Scientist: What surface does this binder cover?

Colleague: A patch of an Enterobacterales lipoprotein made mostly of loops: one rich in hydrophobic side chains, one acidic and one full of glycines. The binder is a 74-residue helical miniprotein. All structures and binding outcomes here are computed, not measured.

Scientist: The target sequence is: MFFVLSLFLLSACSLQAEFTPEGENLNDATVGVPYYNQINIFGGIVLSYDIYGKQVIAGDIHPDNLGLHLQYCGDDEFNNCIQIRGIPTKAGIAKVRIHGGLGGGMLSKSGEFDKTYTVTIKDSEGSS

The starting binder is: DEDYEYLKKKVEEVVAEIKKKGNFSAGEQLKIQMLIQYINEYLEEFEKTDDEREKILILLHIAHYIVQLQKVLQ

Backbone model:
């Protein structure tokens, strides 16, 4: 009975993404200091190519003029690892939105993900 | 529809290139079979799908697997 019920429930579910880091607030950044963070996406394959086979980043940073950018980690077969990198040029709040399509196994419905992190960019410490 | 026909043609081209090369390891052959199976399943699913948003995601799956298939040729 449990096996039949479990199989029925699984066949009805869409893919859902899990993320690291957990939560919505990433480590703070500081103007003029190189910043690095890594976002990992689990639960399926990040659909990271357009129709013509060009790689597309599954996310954006807003505003885009604070000195931070996204790129794939580039060291695995899947683009499930996205780096936040740069040297911030202004204090402020960066919204890092990770969104896109999540690919799955045979006959399962596609999933989608949409997660927003916040990076607080502080003025230089010790203001000398 | 136009993107669907483009991708179907692209699959045929990549499969033809695979047949011409012909010299693959056992692991590569298994990966090729798996990728072609996934592509065919998504091509069939596109034909059955009415929702425009789901159609776009299906096409993106096909495109993704075509890229993976092309990497085996390299």
């Amino acid at each position: 009975m449990f096996f039949v019920l479990s199989l029925f429930l699984l066949s009805a579910c869409s893919l859902q993404a899990e993320f690291t880091p957990e939560g919505e607030n990433l480590n703070d950044a500081t103007v003029g200091v190189p910043y690095y963070n890594q976002i990992n996406i689990f639960g399926g394959i990040v659909l990271s190519y357009d129709i013509y086979g060009k790689q597309v980043i599954a996310g954006d940073i807003h505003p885009d003029n604070l000195g931070l950018h996204l790129q794939y980690c580039g060291d695995d077969e899947f683009n499930n690892c996205i780096q936040i990198r740069g040297i911030p040029t202004k204090a402020g709040i960066a919204k890092v939105r990770i969104h896109g399509g999540l690919g799955g196994g045979m006959l399962s419905k596609s999933g989608e993900f949409d997660k927003t992190y916040t990076v607080t960019i502080k003025d230089s410490e010790g203001s000398s | 529809d136009e993107d669907y026909e483009y991708l179907k043609k692209k699959v045929e081209e990549v499969v033809a290139e695979i047949k011409k090369k012909g010299n693959f390891s056992a692991g590569e052959q298994l990966k090729i079979q798996m990728l072609i199976q996934y592509i065919n399943e998504y091509l069939e699913e596109f034909e059955k799908t009415d929702d425009e948003r789901e159609k776009i995601l299906i096409l993106l799956h096909i495109a993704h697997y075509i890229v993976q298939l092309q990497k085996v040729l390299q």

The best design so far serves as the reference. Would Glu41Asn + Val67Leu be an upgrade for binding?

Colleague: No, a predicted downgrade. Binder Glu41, on helix 2, rests on target Met106, and Val67, on helix 3, on target Tyr49 and Gly53. Leucine might crowd that spot, but the mutant has no reliable pose to show it.

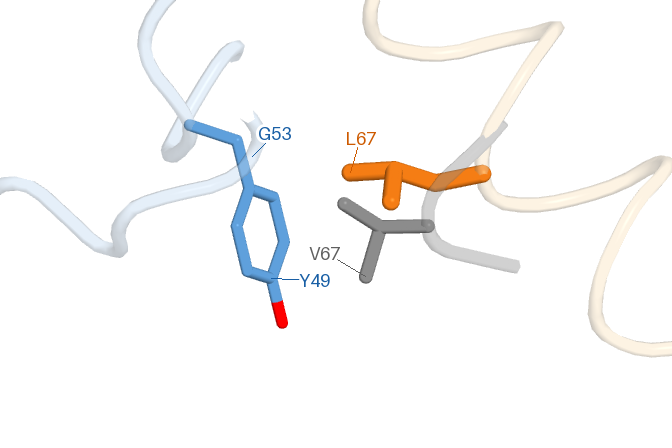
Val67Leu by target Tyr49 and Gly53, with the old side chain gray, the new one orange and target residues blue. Only one of the repeated predictions is pictured each time, with dashes for its possible hydrogen bonds; the discussion ignores those that don't recur across predictions.

Scientist: Does Tyr6Ala + Leu57Glu + Val67Glu improve on the reference?

Colleague: No, predicted binding declines, and the placement becomes uncertain. Binder Tyr6, on helix 1, packs against target Tyr52, and Leu57, on helix 3, against target Ser110 and Glu112. Losing a ring and trading hydrophobic side chains for acids could each contribute.

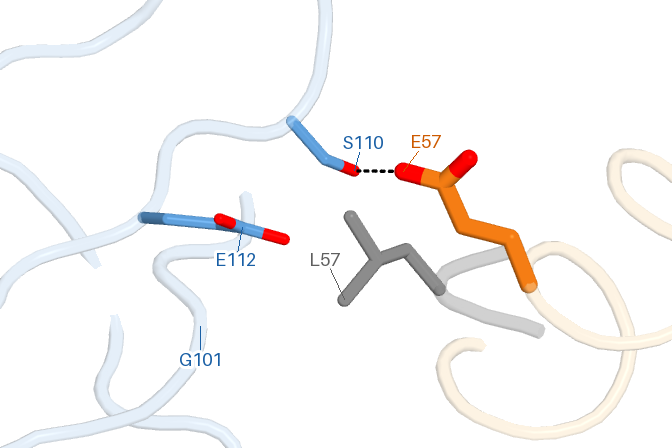
Leu57Glu with target Gly101, Ser110 and Glu112.

Scientist: Does Asp3Ile + Arg53His enhance binding?

Colleague: No, it reduces predicted binding. Binder Asp3 lies against target Ile51, while Arg53, on helix 3, forms a salt bridge with target Glu112. Histidine, shorter and mostly neutral, probably cannot replace it, though no dependable pose emerges.

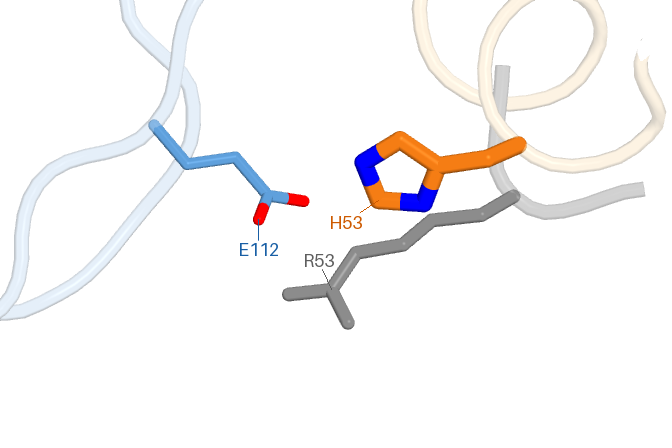
Arg53His with target Glu112.

Scientist: Should Leu7Ala + Arg53Gln + Leu59Tyr go into affinity maturation?

Colleague: No, it is predicted to undermine binding. Binder Leu7 packs against target Ile51, which Leu59 only grazes. The mutant trims the former, enlarges the latter and neutralizes position 53. With its pose unresolved, I cannot separate those effects.

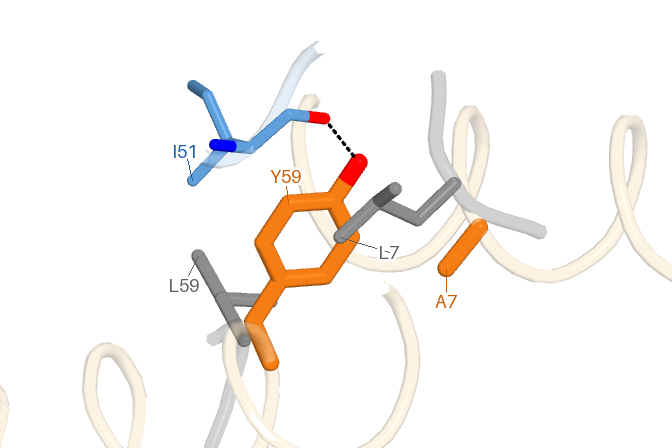
Leu59Tyr and Leu7Ala with target Ile51.

Scientist: Does Arg53Val + Val67Ser leave binding better or worse?

Colleague: Worse, by prediction, with no settled pose. Valine cannot make a salt bridge to target Glu112, and serine offers target Tyr49 less hydrophobic surface. Both are also weak helix formers.

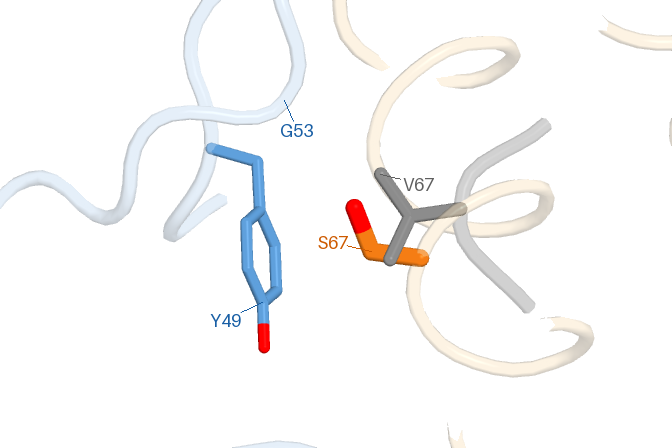
Val67Ser with target Tyr49 and Gly53.

Scientist: Suppose someone swaps in Glu52Pro + Arg53Glu + His64Arg. An upgrade?

Colleague: A predicted downgrade, again without a trustworthy pose. Binder Glu52 has no lasting target contact, but His64, in the middle of helix 3, nestles among target Ile45, Leu47 and Tyr49. Arginine may fit poorly there, and Glu53 could repel target Glu112.

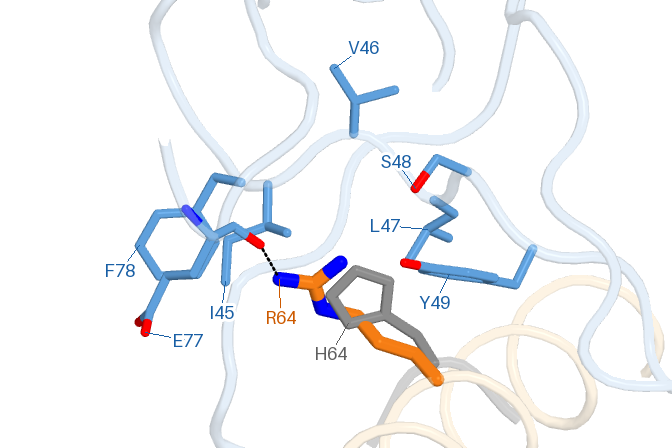
His64Arg with target Ile45, Leu47, Tyr49 and neighbors.

Scientist: Is binding improved with Tyr6Ile + Lys31Asn + Leu57Arg?

Colleague: No, computed binding declines. Binder Lys31, on helix 2, pairs with target Glu77, and asparagine lacks that charge. Arg57 could in principle pair with target Glu112, but no credible pose supports that, and the ring at position 6 is gone too.

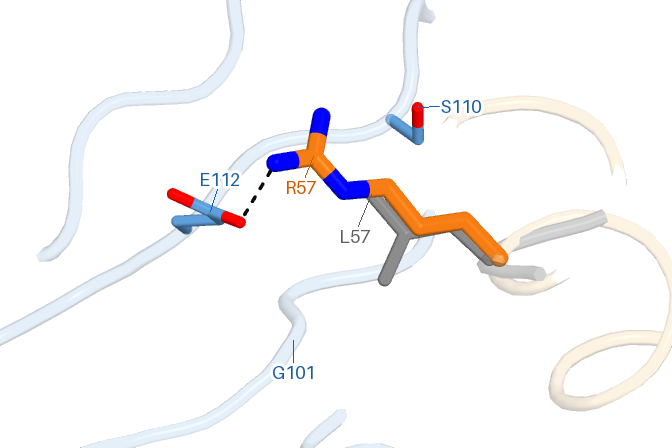
Leu57Arg with target Gly101, Ser110 and Glu112.

Scientist: Does the Leu7Asn + Glu41Asp + Leu57Gln mutant enhance binding?

Colleague: No, modelled binding drops, and the pose is unclear. The leucines facing target Ile51 and Glu112 turn polar, and the side chain against target Met106 shortens. Lost packing is a plausible cause.

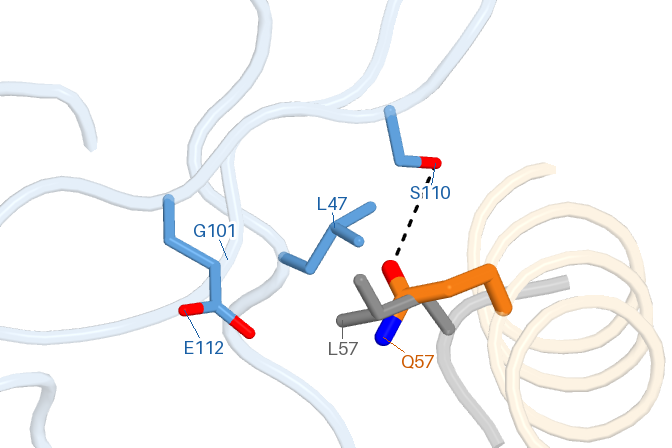
Leu57Gln with target Leu47, Gly101, Ser110 and Glu112.

Scientist: Is Tyr6Lys + Leu7Val + Glu41Asp worth taking forward?

Colleague: No, it is expected to weaken binding. Lysine and valine may cover target Tyr52 and Ile51 less well, but the mutant cannot be placed reliably, and Asp41 could share the blame. The starting design remains the reference.

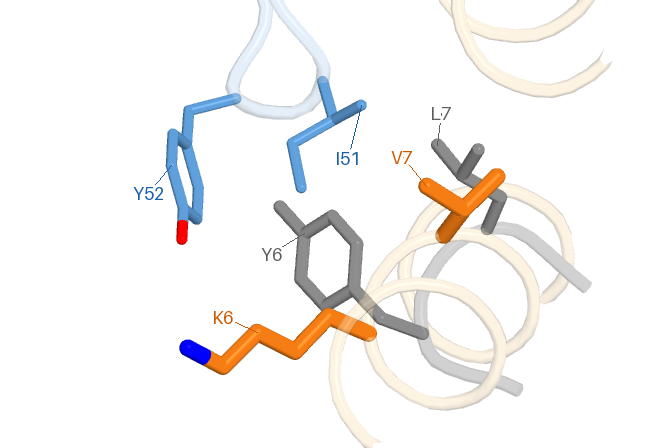
Tyr6Lys and Leu7Val with target Ile51 and Tyr52.

Scientist: Better or worse with Glu54Gln + Gln68Met?

Colleague: Better, in the prediction. On helix 3, binder Gln68 only brushes target Tyr49 and Glu77, whereas methionine packs against Glu77, plausibly along its carbon stem. Position 54 skims target Ser110 either way, though shedding an acid may suit this acidic surface. Binder His64 gains a hydrogen bond to the target's Ser48 backbone, while binder Tyr42 loses its bond to the Gly104 backbone. Both substitutions enter the reference.

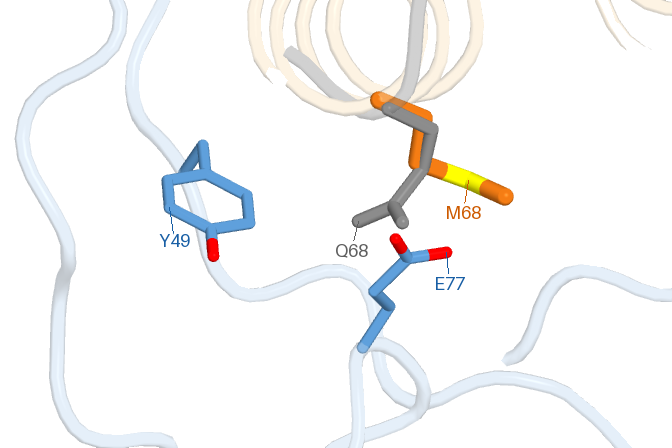
Gln68Met with target Tyr49 and Glu77.

Scientist: Would Glu41Gln + Leu57Glu + His61Asn be an upgrade?

Colleague: More of a wash, by prediction. Binder Gln41 touches target Met106, which Glu41 no longer steadily does. On helix 3, Asn61 gives up packing on target Leu47 and Gly103, keeps a hydrogen bond to Ser110 and adds another to the Gly104 backbone. Binder Glu57 still meets Ser110 but sits near the like-charged Glu112, and His64 loses its Ser48 bond. Gains and losses may cancel; the reference stays.

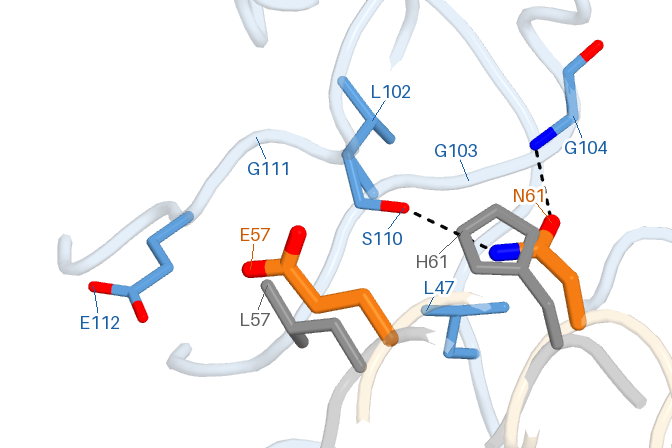
His61Asn and Leu57Glu with target Leu47, Gly104, Ser110, Glu112 and neighbors.

Scientist: Does Gln54Lys + Leu60Met + Lys71Arg improve on the reference?

Colleague: Yes, predicted binding improves greatly. Near the end of helix 3, Arg71 keeps lysine's hydrogen bond to target Tyr49, adds a salt bridge to Asp75 and packs against Glu77. Its broad, charged tip seems suited to the acidic loop. Binder Met60 covers target Leu47 as leucine does, and Lys54 has no stable contact. Binder Tyr6 now reaches target Ile51, and Tyr38 packs on Gly104, while binder His61 and Ala63 ease off Gly103 and Ile51, respectively. Arg71 offers the clearest explanation but is not tested alone. All three substitutions join the reference.

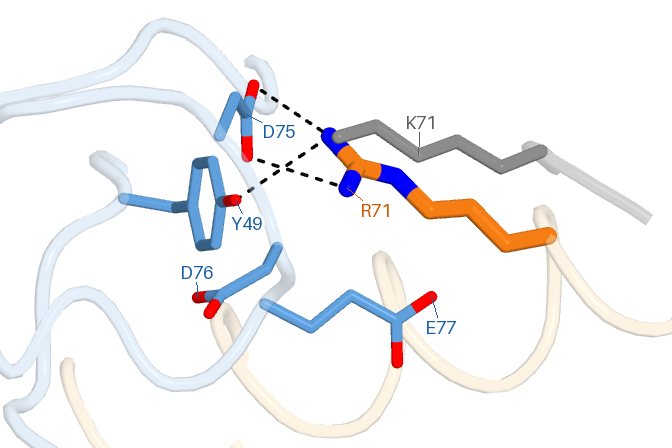
Lys71Arg with target Tyr49, Asp75, Asp76 and Glu77.

Scientist: Does Arg53Lys + Leu57Ala + Ala63Ile enhance binding?

Colleague: No, it sharply reduces predicted binding and leaves no convincing pose. Lysine keeps the charge facing target Glu112 but has less reach, and Ala57 offers less packing there. Binder Ala63 lies just off target Tyr49, Asp50 and Ile51, where isoleucine might not fit.

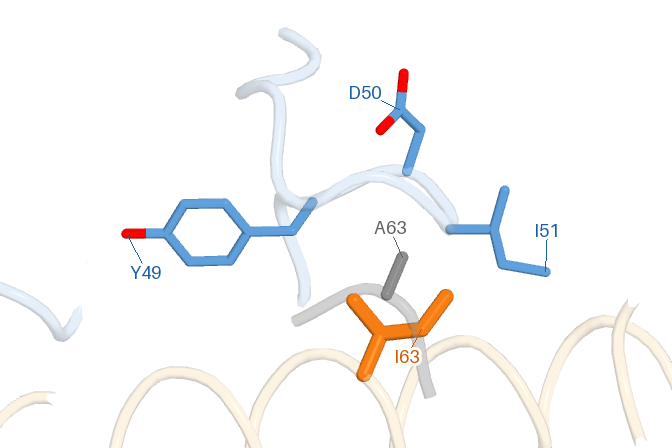
Ala63Ile with target Tyr49, Asp50 and Ile51.

Scientist: Should Tyr38Phe + His64Leu + Tyr65Ala go forward?

Colleague: No, it is predicted to undermine binding badly, and the pose is indeterminate. Binder Tyr38 and Tyr65 hydrogen-bond to the backbone of target Gly104, and His64 to that of Ser48 and Glu77. None of the new side chains can hydrogen-bond, which may leave those loops without partners.

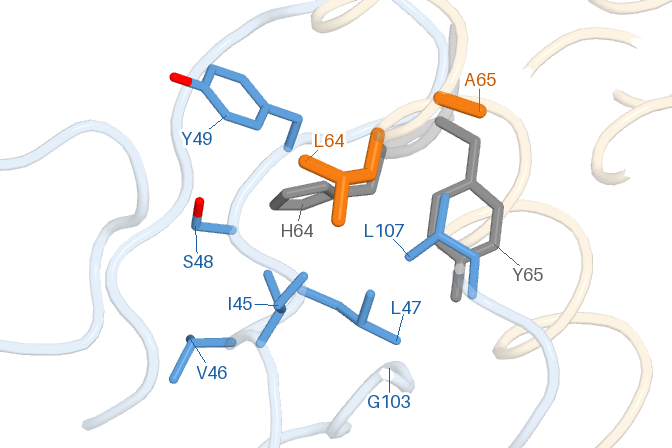
His64Leu and Tyr65Ala with target Ile45, Leu47, Ser48, Tyr49, Gly103 and neighbors.

Scientist: Better or worse with Leu35Tyr + His61Asn?

Colleague: Much worse, as modelled. Binder Leu35, on helix 2, has no regular contact, and tyrosine just grazes target Glu77. Asn61 keeps target Leu47 but loses Ser110. Binder Tyr42 gains bonds to the target's Gly104 and Lys109 backbone, and binder Glu45 meets Ser108. However, binder His64 and Tyr65 lose their bonds to Ser48 and Gly104, and Tyr38 its packing on Gly104. Asn61 also appears in the roughly neutral mutant, so I suspect Tyr35, though the backgrounds differ.

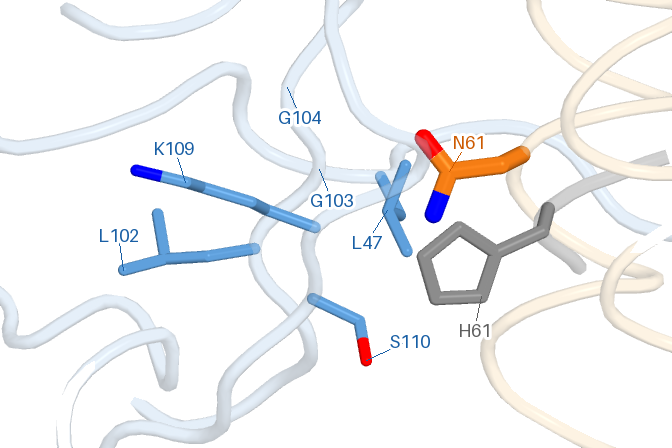
His61Asn with target Leu47, Gly103, Gly104, Ser110 and neighbors.

Scientist: Would Met60Leu + Met68Gln + Arg71Lys be an upgrade?

Colleague: No, a steep predicted downgrade, with no firm pose. It reverses the substitutions facing target Leu47 (Met60), Ile45 and Glu77 (Met68), and the acidic loop (Arg71). Binder Lys54 remains, so it apparently cannot sustain the gain alone.

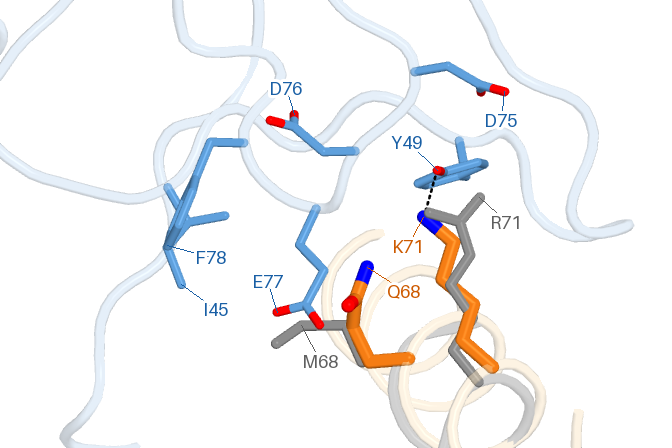
Arg71Lys and Met68Gln with target Ile45, Tyr49, Asp75, Glu77 and neighbors.

Scientist: Is binding improved with Leu35Tyr + Arg71Lys?

Colleague: No, predicted binding falls steeply, and the placement is unreliable. Binder Lys71 may forfeit the salt bridge to target Asp75, but Tyr35 is also suspect, so this does not isolate the arginine.

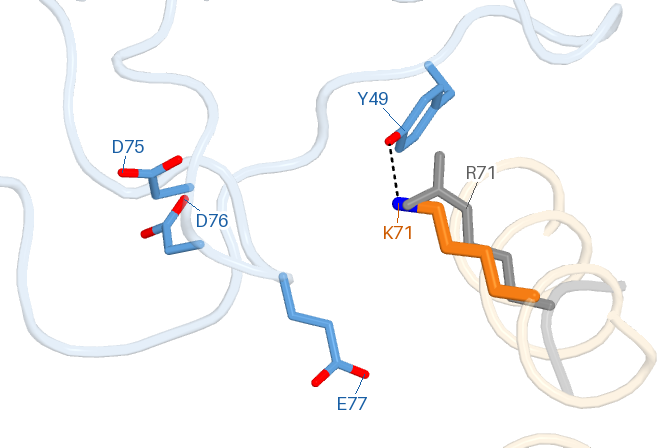
Arg71Lys with target Tyr49, Asp75, Asp76 and Glu77.

Scientist: Which design is best overall?

Colleague: The one carrying Glu54Lys + Leu60Met + Gln68Met + Lys71Arg relative to the start. It has a confidently modelled interface and far better predicted binding.

Its sequence is: DEDYEYLKKKVEEVVAEIKKKGNFSAGEQLKIQMLIQYINEYLEEFEKTDDERKKILILMHIAHYIVMLQRVLQ

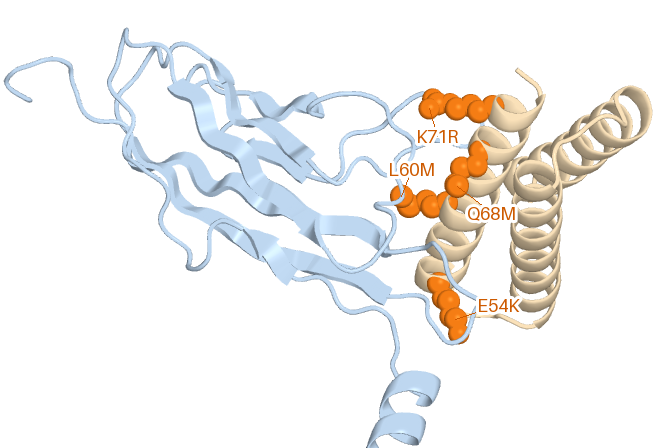
The final complex, with the target pale blue, the binder pale orange and side chains differing from the start as orange spheres.

Scientist: So what does this target want from a binder?

Colleague: The predictions favor positive side chains facing its acids: binder Arg71 at target Asp75, Lys31 at Glu77 and Arg53 at Glu112. They favor hydrophobic cover for its exposed side chains: binder Tyr6 and Leu7 at target Ile51 and Tyr52, Met60 at Leu47, Val67 at Tyr49, and Met68 at Ile45. Its loop backbone seems to suit rings that can hydrogen-bond, namely binder His64, Tyr38 and Tyr65.

They disfavor stripping those charges or hydrogen-bonding groups, shrinking the helix 1 contacts, and adding bulk at binder positions 35 or 63. Every mutant changes several residues, so each single-position lesson remains an inference.